Engineer: The target is a disease resistance R13L4/SHOC-2-like LRR domain-containing protein from Rotaria, possibly just one domain of it: MFNSNLNWDGIPTKIKRAIETSLEHLDEHKFILNDTNIEFIDDYCWDLITCHLKQLLYMNMAHNKLKNLPSHISNLIHLKTLNLTNNHLEKLPPAIISLSHLRILKLGHNHLCSLPRSFGSLKSLEILDLTGNDLHEDSLTNDFFQLSNIYWM

The starting minibinder is: SVSPEGKQIFNRILKEKGKGYDMNNPDDVRAFFEDQADLLAKHFTPEEIQEIFDLFMEVANIQ

Backbone model:
Amino acid sequence: MFNSNLNWDGIPTKIKRAIETSLEHLDEHKFILNDTNIEFIDDYCWDLITCHLKQLLYMNMAHNKLKNLPSHISNLIHLKTLNLTNNHLEKLPPAIISLSHLRILKLGHNHLCSLPRSFGSLKSLEILDLTGNDLHEDSLTNDFFQLSNIYWM
Amino acid sequence: SVSPEGKQIFNRILKEKGKGYDMNNPDDVRAFFEDQADLLAKHFTPEEIQEIFDLFMEVANIQ
Repeated sequence: MFNSNLNWDGIPTKIKRAIETSLEHLDEHKFILNDTNIEFIDDYCWDLITCHLKQLLYMNMAHNKLKNLPSHISNLIHLKTLNLTNNHLEKLPPAIISLSHLRILKLGHNHLCSLPRSFGSLKSLEILDLTGNDLHEDSLTNDFFQLSNIYWM
Repeated sequence: SVSPEGKQIFNRILKEKGKGYDMNNPDDVRAFFEDQADLLAKHFTPEEIQEIFDLFMEVANIQ
């Protein structure tokens, strides 16, 4: 079922279906696009997600081939859970620190070698999974090491 | 709720005793908490253990 106000031209079917499902169940505040082998989500798709799903609490894009996460993620200001496990991420956008309500961040099995400056300002963070990345102590900033109020997976 | 110091104690217990458990699997989370019940009780109140368990179960149920 399509929203008649949205232009779906050129939108990959799996992304379109995920947006439609979220729109049909808006009271659940979830966007699910895991295990779909997606390598890229263009700016127009991100604009659709962040414009029409502003109230998202939960985003699961695990088990894909994403190489980056654009700054659009900062528009999902209510997000509590972000699952990006098993992707090809090499870095996170600095804008991720704007997700002040983020509780659970799953980034396991990516290619991260650093985290953005001020990452320690994610004060709501309760669980952080960085398993299976390329992070080393000297690639992390001092404010990251002050994240003492979290559980590590 | 569990203090930052309590969270670091739990993180150490999980690092030391968590081998053999997939904490992204809800059955394994249950097994870990059951197997380590005596050790956890030395450091945490029952309310604190329930809080930690509920959070790890929430995480394990994430697809």

Analyst: All structures and outcomes here are computed rather than measured, so they may not reflect real binding.

Engineer: Would K7Y/Q8S make the predicted binding better or worse?

Analyst: Worse, so the starting design remains the incumbent. The binder's K7, in helix 1, hydrogen-bonds to the target's N149, including its backbone, and lies against I150 and Y151. Tyrosine reaches the target's S148 but loses those bonds and the Y151 contact. That probably matters more than shortening binder Q8, which only grazes S148.

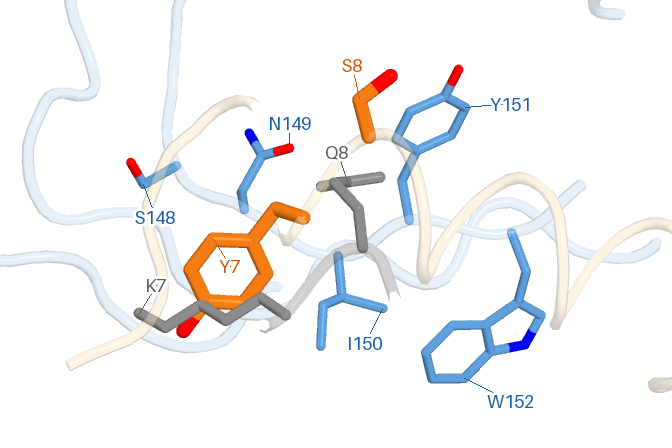
K7Y/Q8S near target S148 to W152, with old side chains gray, new ones orange and target residues blue. The close-ups each come from a single predicted structure, whose polar contacts are dashed; a bond that most other predictions lack is treated as absent in the text.

Engineer: Is N11I/E58R an expected improvement on the incumbent?

Analyst: No, a large step backward, with no reliable placement on the target. Binder N11, in helix 1, hydrogen-bonds to the backbone of target I150 and W152, which isoleucine's side chain cannot do. Binder E58, in helix 3, forms a salt bridge with target R103, where arginine would set like charges together. Either could be responsible.

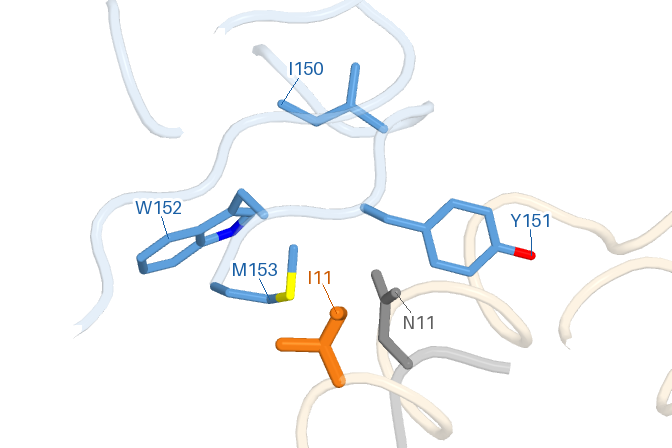
N11I beside target I150, Y151, W152 and M153.

Engineer: With K7E/N11H, would the modelled binder hold on more firmly?

Analyst: No, far less firmly, and its position becomes uncertain. Both changes replace helix 1 residues that bond to the target's backbone. Glutamate cannot donate hydrogen bonds as lysine does, and histidine's ring may not fit where asparagine's amide does.

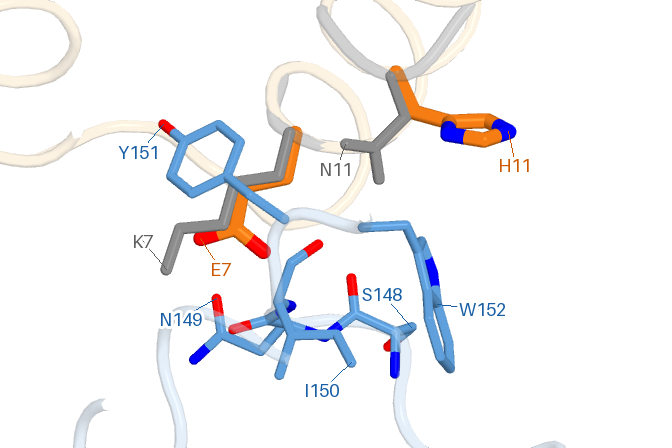
K7E/N11H laid onto the earlier design's pose, beside target S148 to W152.

Engineer: Does F10V/F56I help or hurt predicted binding?

Analyst: It hurts. The binder's F10 in helix 1 and F56 in helix 3 both rest against target Y151. V10 still does, but I56 leaves it and only brushes target I127, while binder K7 loses target I150. The smaller side chains probably fill this hydrophobic patch less well.

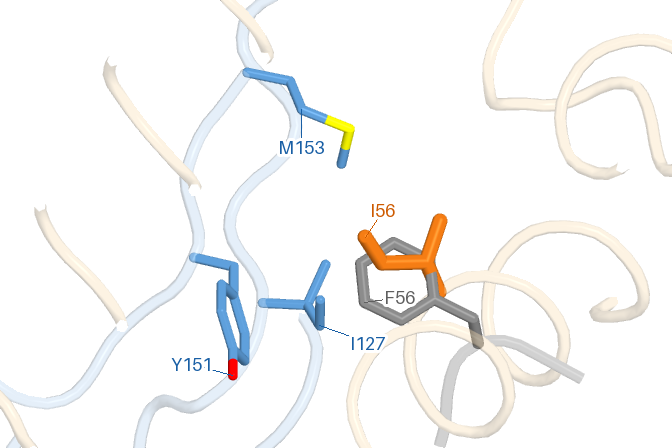
F56I with target I127, Y151 and M153.

Engineer: Does the N11R/L55N mutant beat the incumbent in the predictions?

Analyst: No, it falls behind. Binder R11 still touches target W152 but loses asparagine's bonds to the target backbone. In helix 3, binder L55 sits against target I127 and Y151, which the polar N55 hardly reaches. New contacts from binder M23 and F56 to target M153 apparently don't compensate.

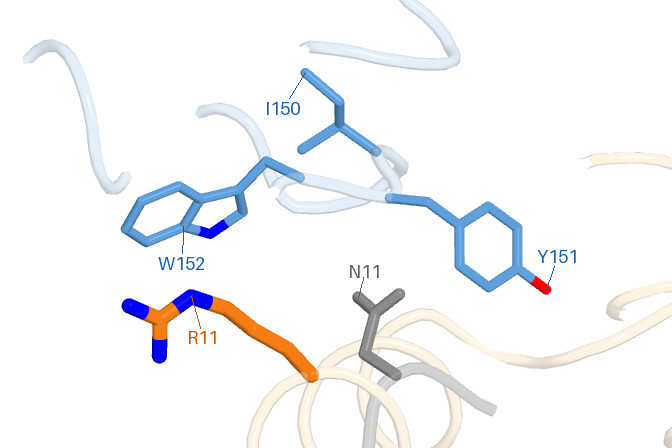
N11R with target I150, Y151 and W152.

Engineer: Should we expect a firmer hold from Q8F/E58K?

Analyst: No, a much weaker one, with no dependable pose. Binder Q8 has little contact to lose, while E58K again puts a positive charge where a salt bridge to target R103 stood. Repulsion would fit both this mutant and E58R, though neither change comes alone.

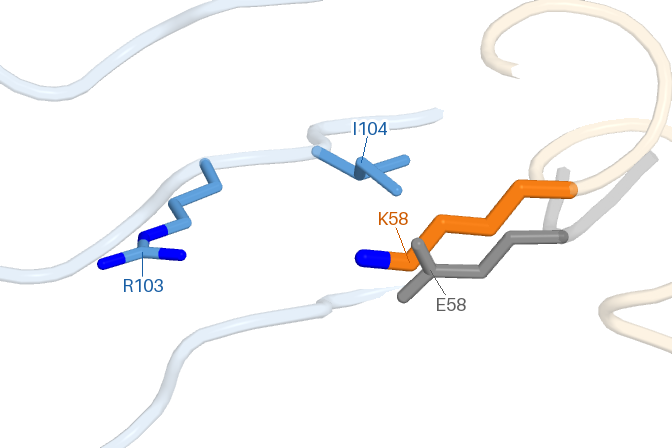
E58K beside target R103 and I104.

Engineer: Would V59M/I62G raise or lower the predicted affinity?

Analyst: Lower it. At the end of helix 3, binder M59 keeps valine's contacts with target I104, K106 and I127, trades M153 for I150, and bonds to K106 through its backbone. In the following loop, binder I62 covers target Y58, T81, N83, I104 and K106, and glycine gives up nearly all of that. The pose shifts too, plausibly because that anchor is gone.

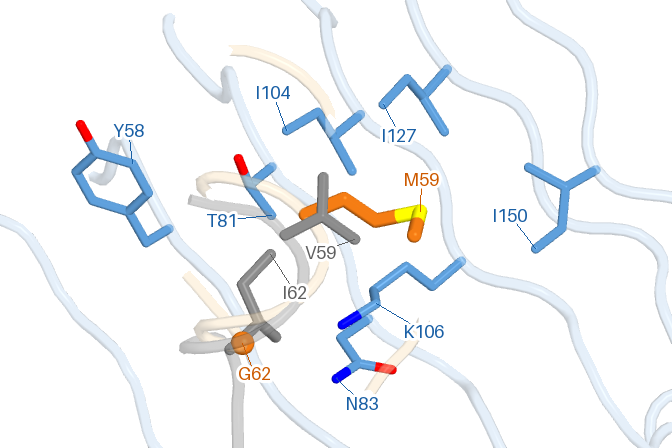
V59M/I62G among target Y58, T81, N83, I104, K106, I127 and I150.

Engineer: Is M23F/L55F a predicted step forward?

Analyst: No, a step back. The binder's loop residue M23 skims target M153, and F23 makes no lasting contact. Binder F55 keeps target I127 but swaps Y151 for W152. The binder moves, drawing its K7 off target N149 and I150 and its V59 off I104. The ring may be too bulky for leucine's place.

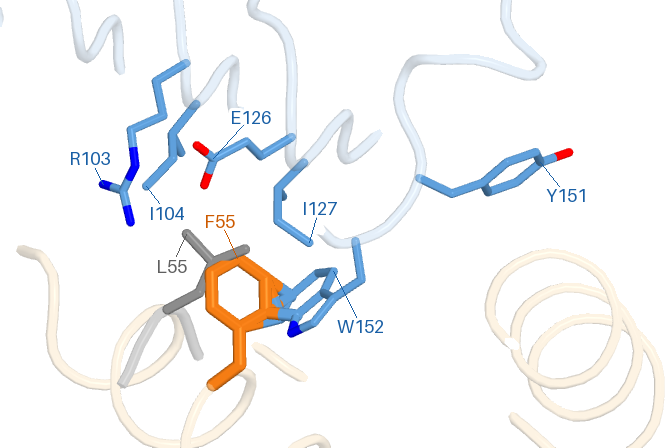
L55F near target R103, I104, E126, I127, Y151 and W152.

Engineer: Would K7F/L55Q tighten the modelled grip?

Analyst: No, it loosens it. Binder F7 still lies along target N149, I150 and Y151, and Q55 still meets target I127 and Y151. But phenylalanine cannot make lysine's hydrogen bonds, and glutamine brings a polar group to a hydrophobic surface. Touching the same residues seems insufficient when the chemistry differs.

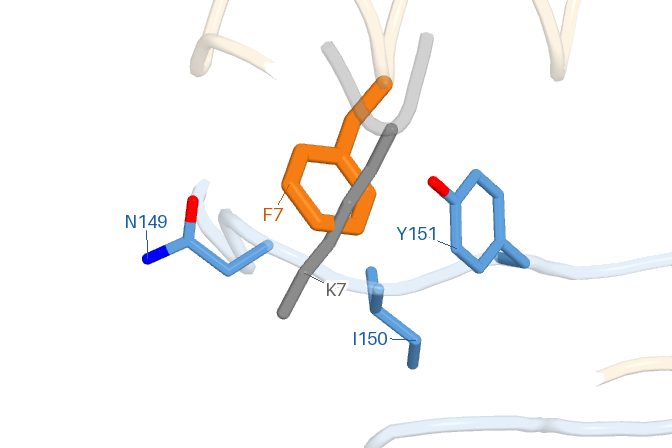
K7F with target N149, I150 and Y151.

Engineer: Does E58Q/V59F come out better or worse for predicted binding?

Analyst: Far better, and this mutant becomes the incumbent. Binder Q58 replaces the salt bridge to target R103 with a hydrogen bond and leaves I104. Binder F59 keeps all of valine's partners, reaches target D129 and adds a bond from its own backbone to K106. Binder L14, M23 and F56 also settle against target M153. Fuller packing around the ring is a likely reason, but the two changes share the credit.

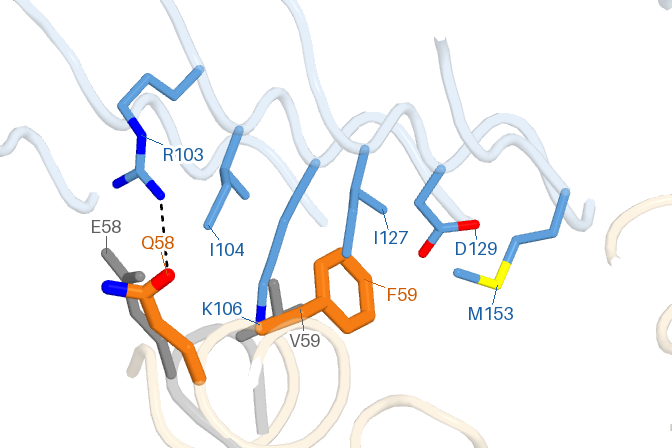
E58Q/V59F with target R103, I104, K106, I127, D129 and M153.

Engineer: Is K7T/F10Y expected to improve on that new incumbent?

Analyst: No, it loses ground. Binder T7 keeps lysine's neighbours but not its bonds to target N149, perhaps because it is too short. Binder Y10 rests on target Y151 much as phenylalanine does. Farther away, the binder's terminal Q63 loses a backbone hydrogen bond to target Y58.

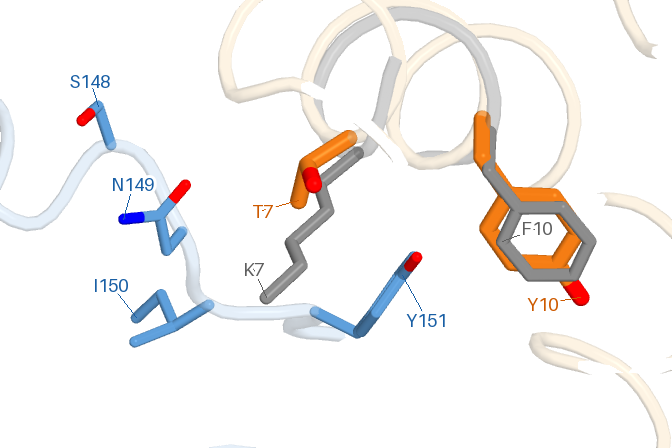
K7T/F10Y beside target S148, N149, I150 and Y151.

Engineer: With P4H/K7N, is the binder predicted to hold more tightly?

Analyst: No, much less tightly. Binder P4, early in helix 1, touches target S148 and N149, while histidine keeps only S148. Binder N7 bonds to target Y151 and the N149 backbone, but loses the other N149 bond and the I150 contact. These modest differences don't fully explain so large a drop.

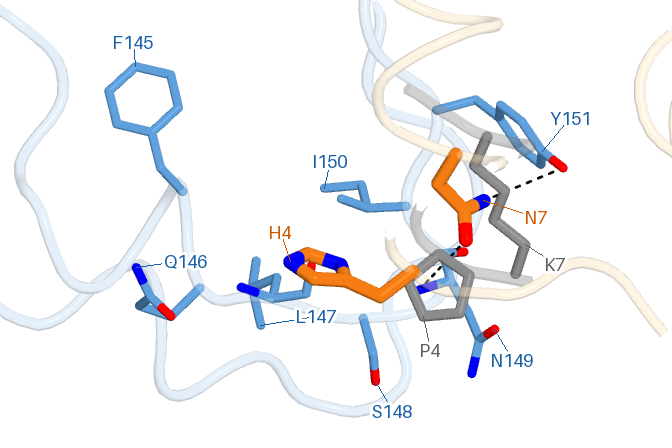
P4H/K7N beside the target stretch from F145 to Y151.

Engineer: Would K7R/I62V strengthen or weaken the computed binding?

Analyst: Weaken it greatly. Binder R7 keeps the charge but abandons target N149, I150 and Y151 for W152. The pose shifts, taking binder F10 off target Y151 and breaking N11's bond to the target's I150 backbone. Binder V62 retains target T81 and K106 but misses Y58. Even conservative changes can upset the fit.

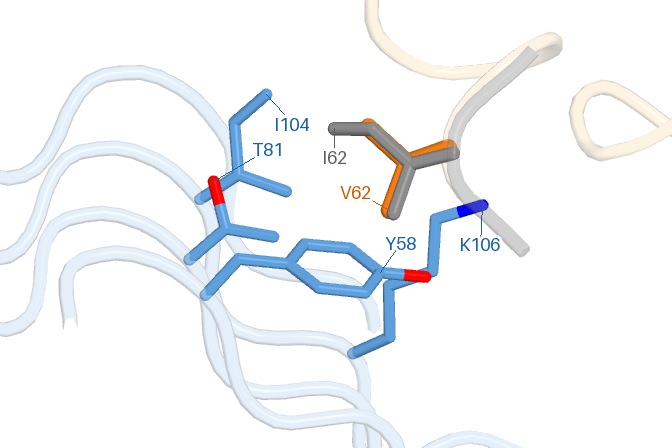
I62V with target Y58, T81, I104 and K106.

Engineer: Does F59Q/Q63W surpass the incumbent in the predictions?

Analyst: No, it trails badly. Binder Q59 gains a hydrogen bond to target K106 but loses the ring's packing against K106 and D129. Binder W63 spreads over target Y58, M59, N60 and T81, yet the backbone bond to Y58 disappears, as do binder I62's contact there and L14's with target M153. The added contacts seem a poor exchange.

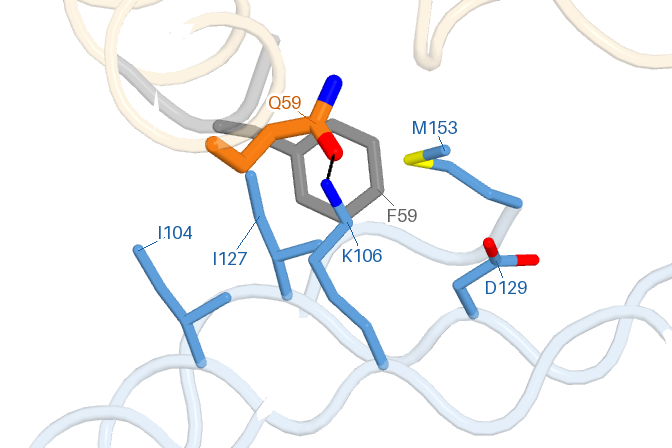
F59Q with target I104, K106, I127, D129 and M153.

Engineer: Would F10S/L55P be expected to bind more firmly?

Analyst: No, far less firmly, and no convincing pose emerges. Both original binder residues cover target Y151. Serine removes most of the hydrophobic bulk at one position, and proline may distort helix 3 at the other.

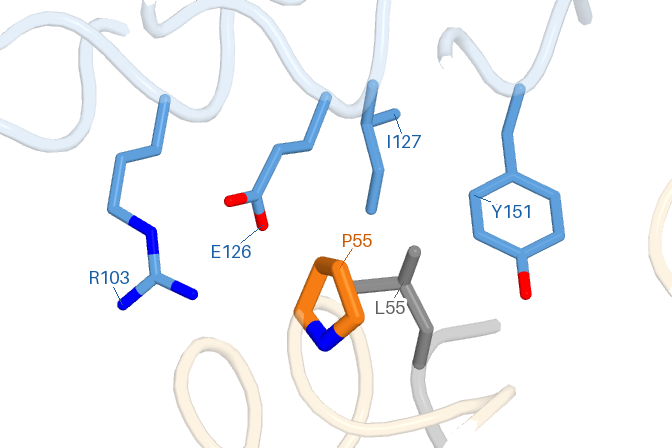
L55P near target R103, E126, I127 and Y151.

Engineer: Is predicted binding better or worse with N11A/F59W?

Analyst: Far worse, with the binder's placement uncertain. Alanine removes the amide linking binder N11 to the backbone of target I150 and W152, and tryptophan may overfill the space around binder F59. Every mutant replacing N11 has fared badly, so tryptophan is not necessarily to blame.

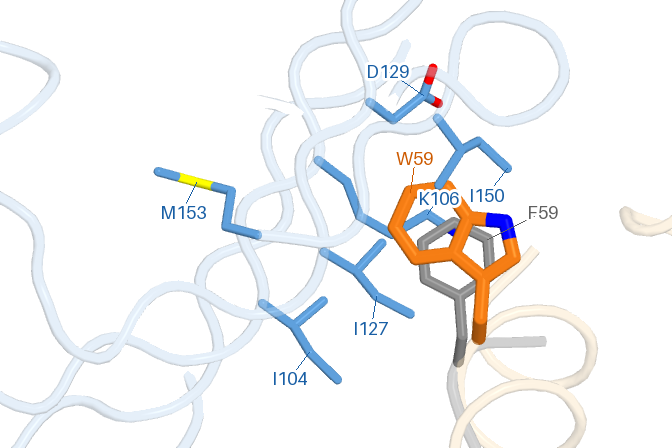
F59W among target I104, K106, I127, D129, I150 and M153.

Engineer: Does K7A/I52F count as a predicted improvement?

Analyst: No, it is a major setback. Binder A7 loses lysine's hydrogen bonds and only grazes target S148 and N149. In helix 3, binder I52 touches target Y151, whereas F52 meets I150 instead. Both changes take packing away from Y151, which probably contributes.

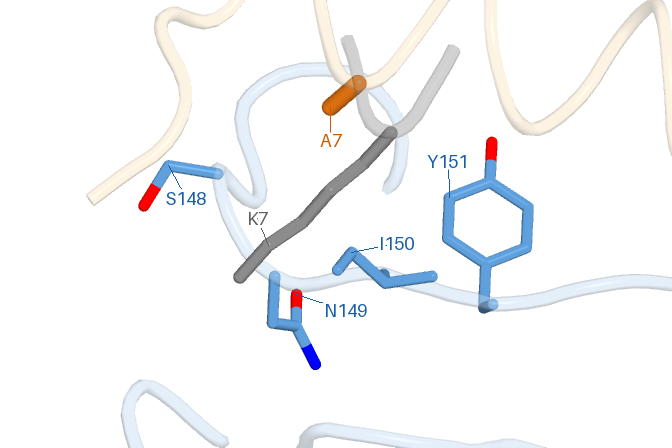
K7A beside target S148, N149, I150 and Y151.

Engineer: Would K15F/A41S give a firmer hold in the predictions?

Analyst: Yes, firmer, and both changes are kept. Neither binder position 15 in helix 1 nor position 41 in helix 2 has steady contact with the target, before or after. The contacts don't explain the gain, though an effect on the binder's own fold is possible.

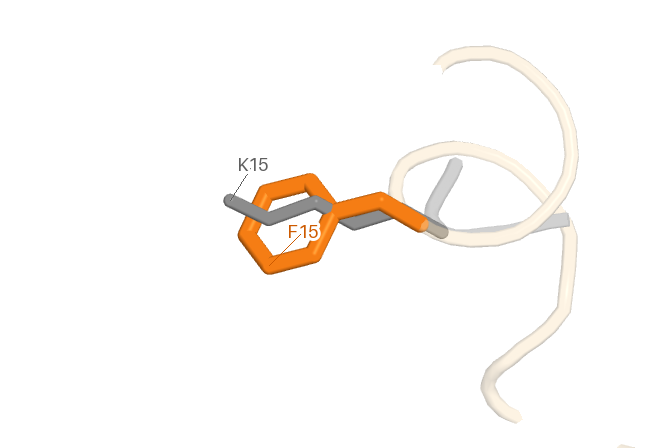
K15F, with no target residue close enough to be drawn.

Engineer: Which design comes out best overall?

Analyst: That last mutant, which carries K15F/A41S/E58Q/V59F. It is predicted to bind far better than the start, with a confidently modelled interface. Its sequence is: SVSPEGKQIFNRILFEKGKGYDMNNPDDVRAFFEDQADLLSKHFTPEEIQEIFDLFMQFANIQ

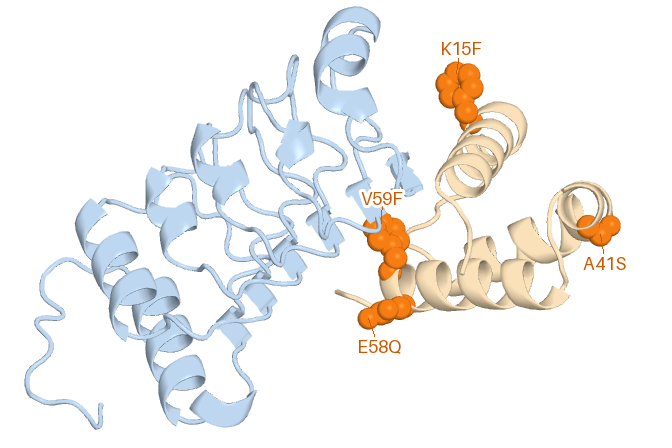
The whole final complex, with the target pale blue, the binder pale orange and side chains that differ from the start as orange spheres.

Engineer: What does this target want from a binder?

Analyst: The predictions favor hydrogen bonds along the target's N149 to W152 stretch, next to close hydrophobic packing. In the binder, that means lysine at 7 for target N149 and asparagine at 11 for the backbone of I150 and W152. Binder F10, I52, L55 and F56 surround target Y151, with L55 and F56 also covering I127.

Further along, they favor phenylalanine at binder position 59, against target I104, K106, I127, D129 and M153, paired with glutamine at 58 to bond with R103. Binder I62 supplies a bulky aliphatic side chain against target Y58, T81 and K106, and binder N24 bonds to K106 and D129.

They disfavor replacing binder K7 or N11, putting a positive charge at 58, shrinking 56 or 62, and placing polar residues, phenylalanine or proline at 55. Since every mutant carries two changes, these preferences are inferences, best supported where the same pattern recurs.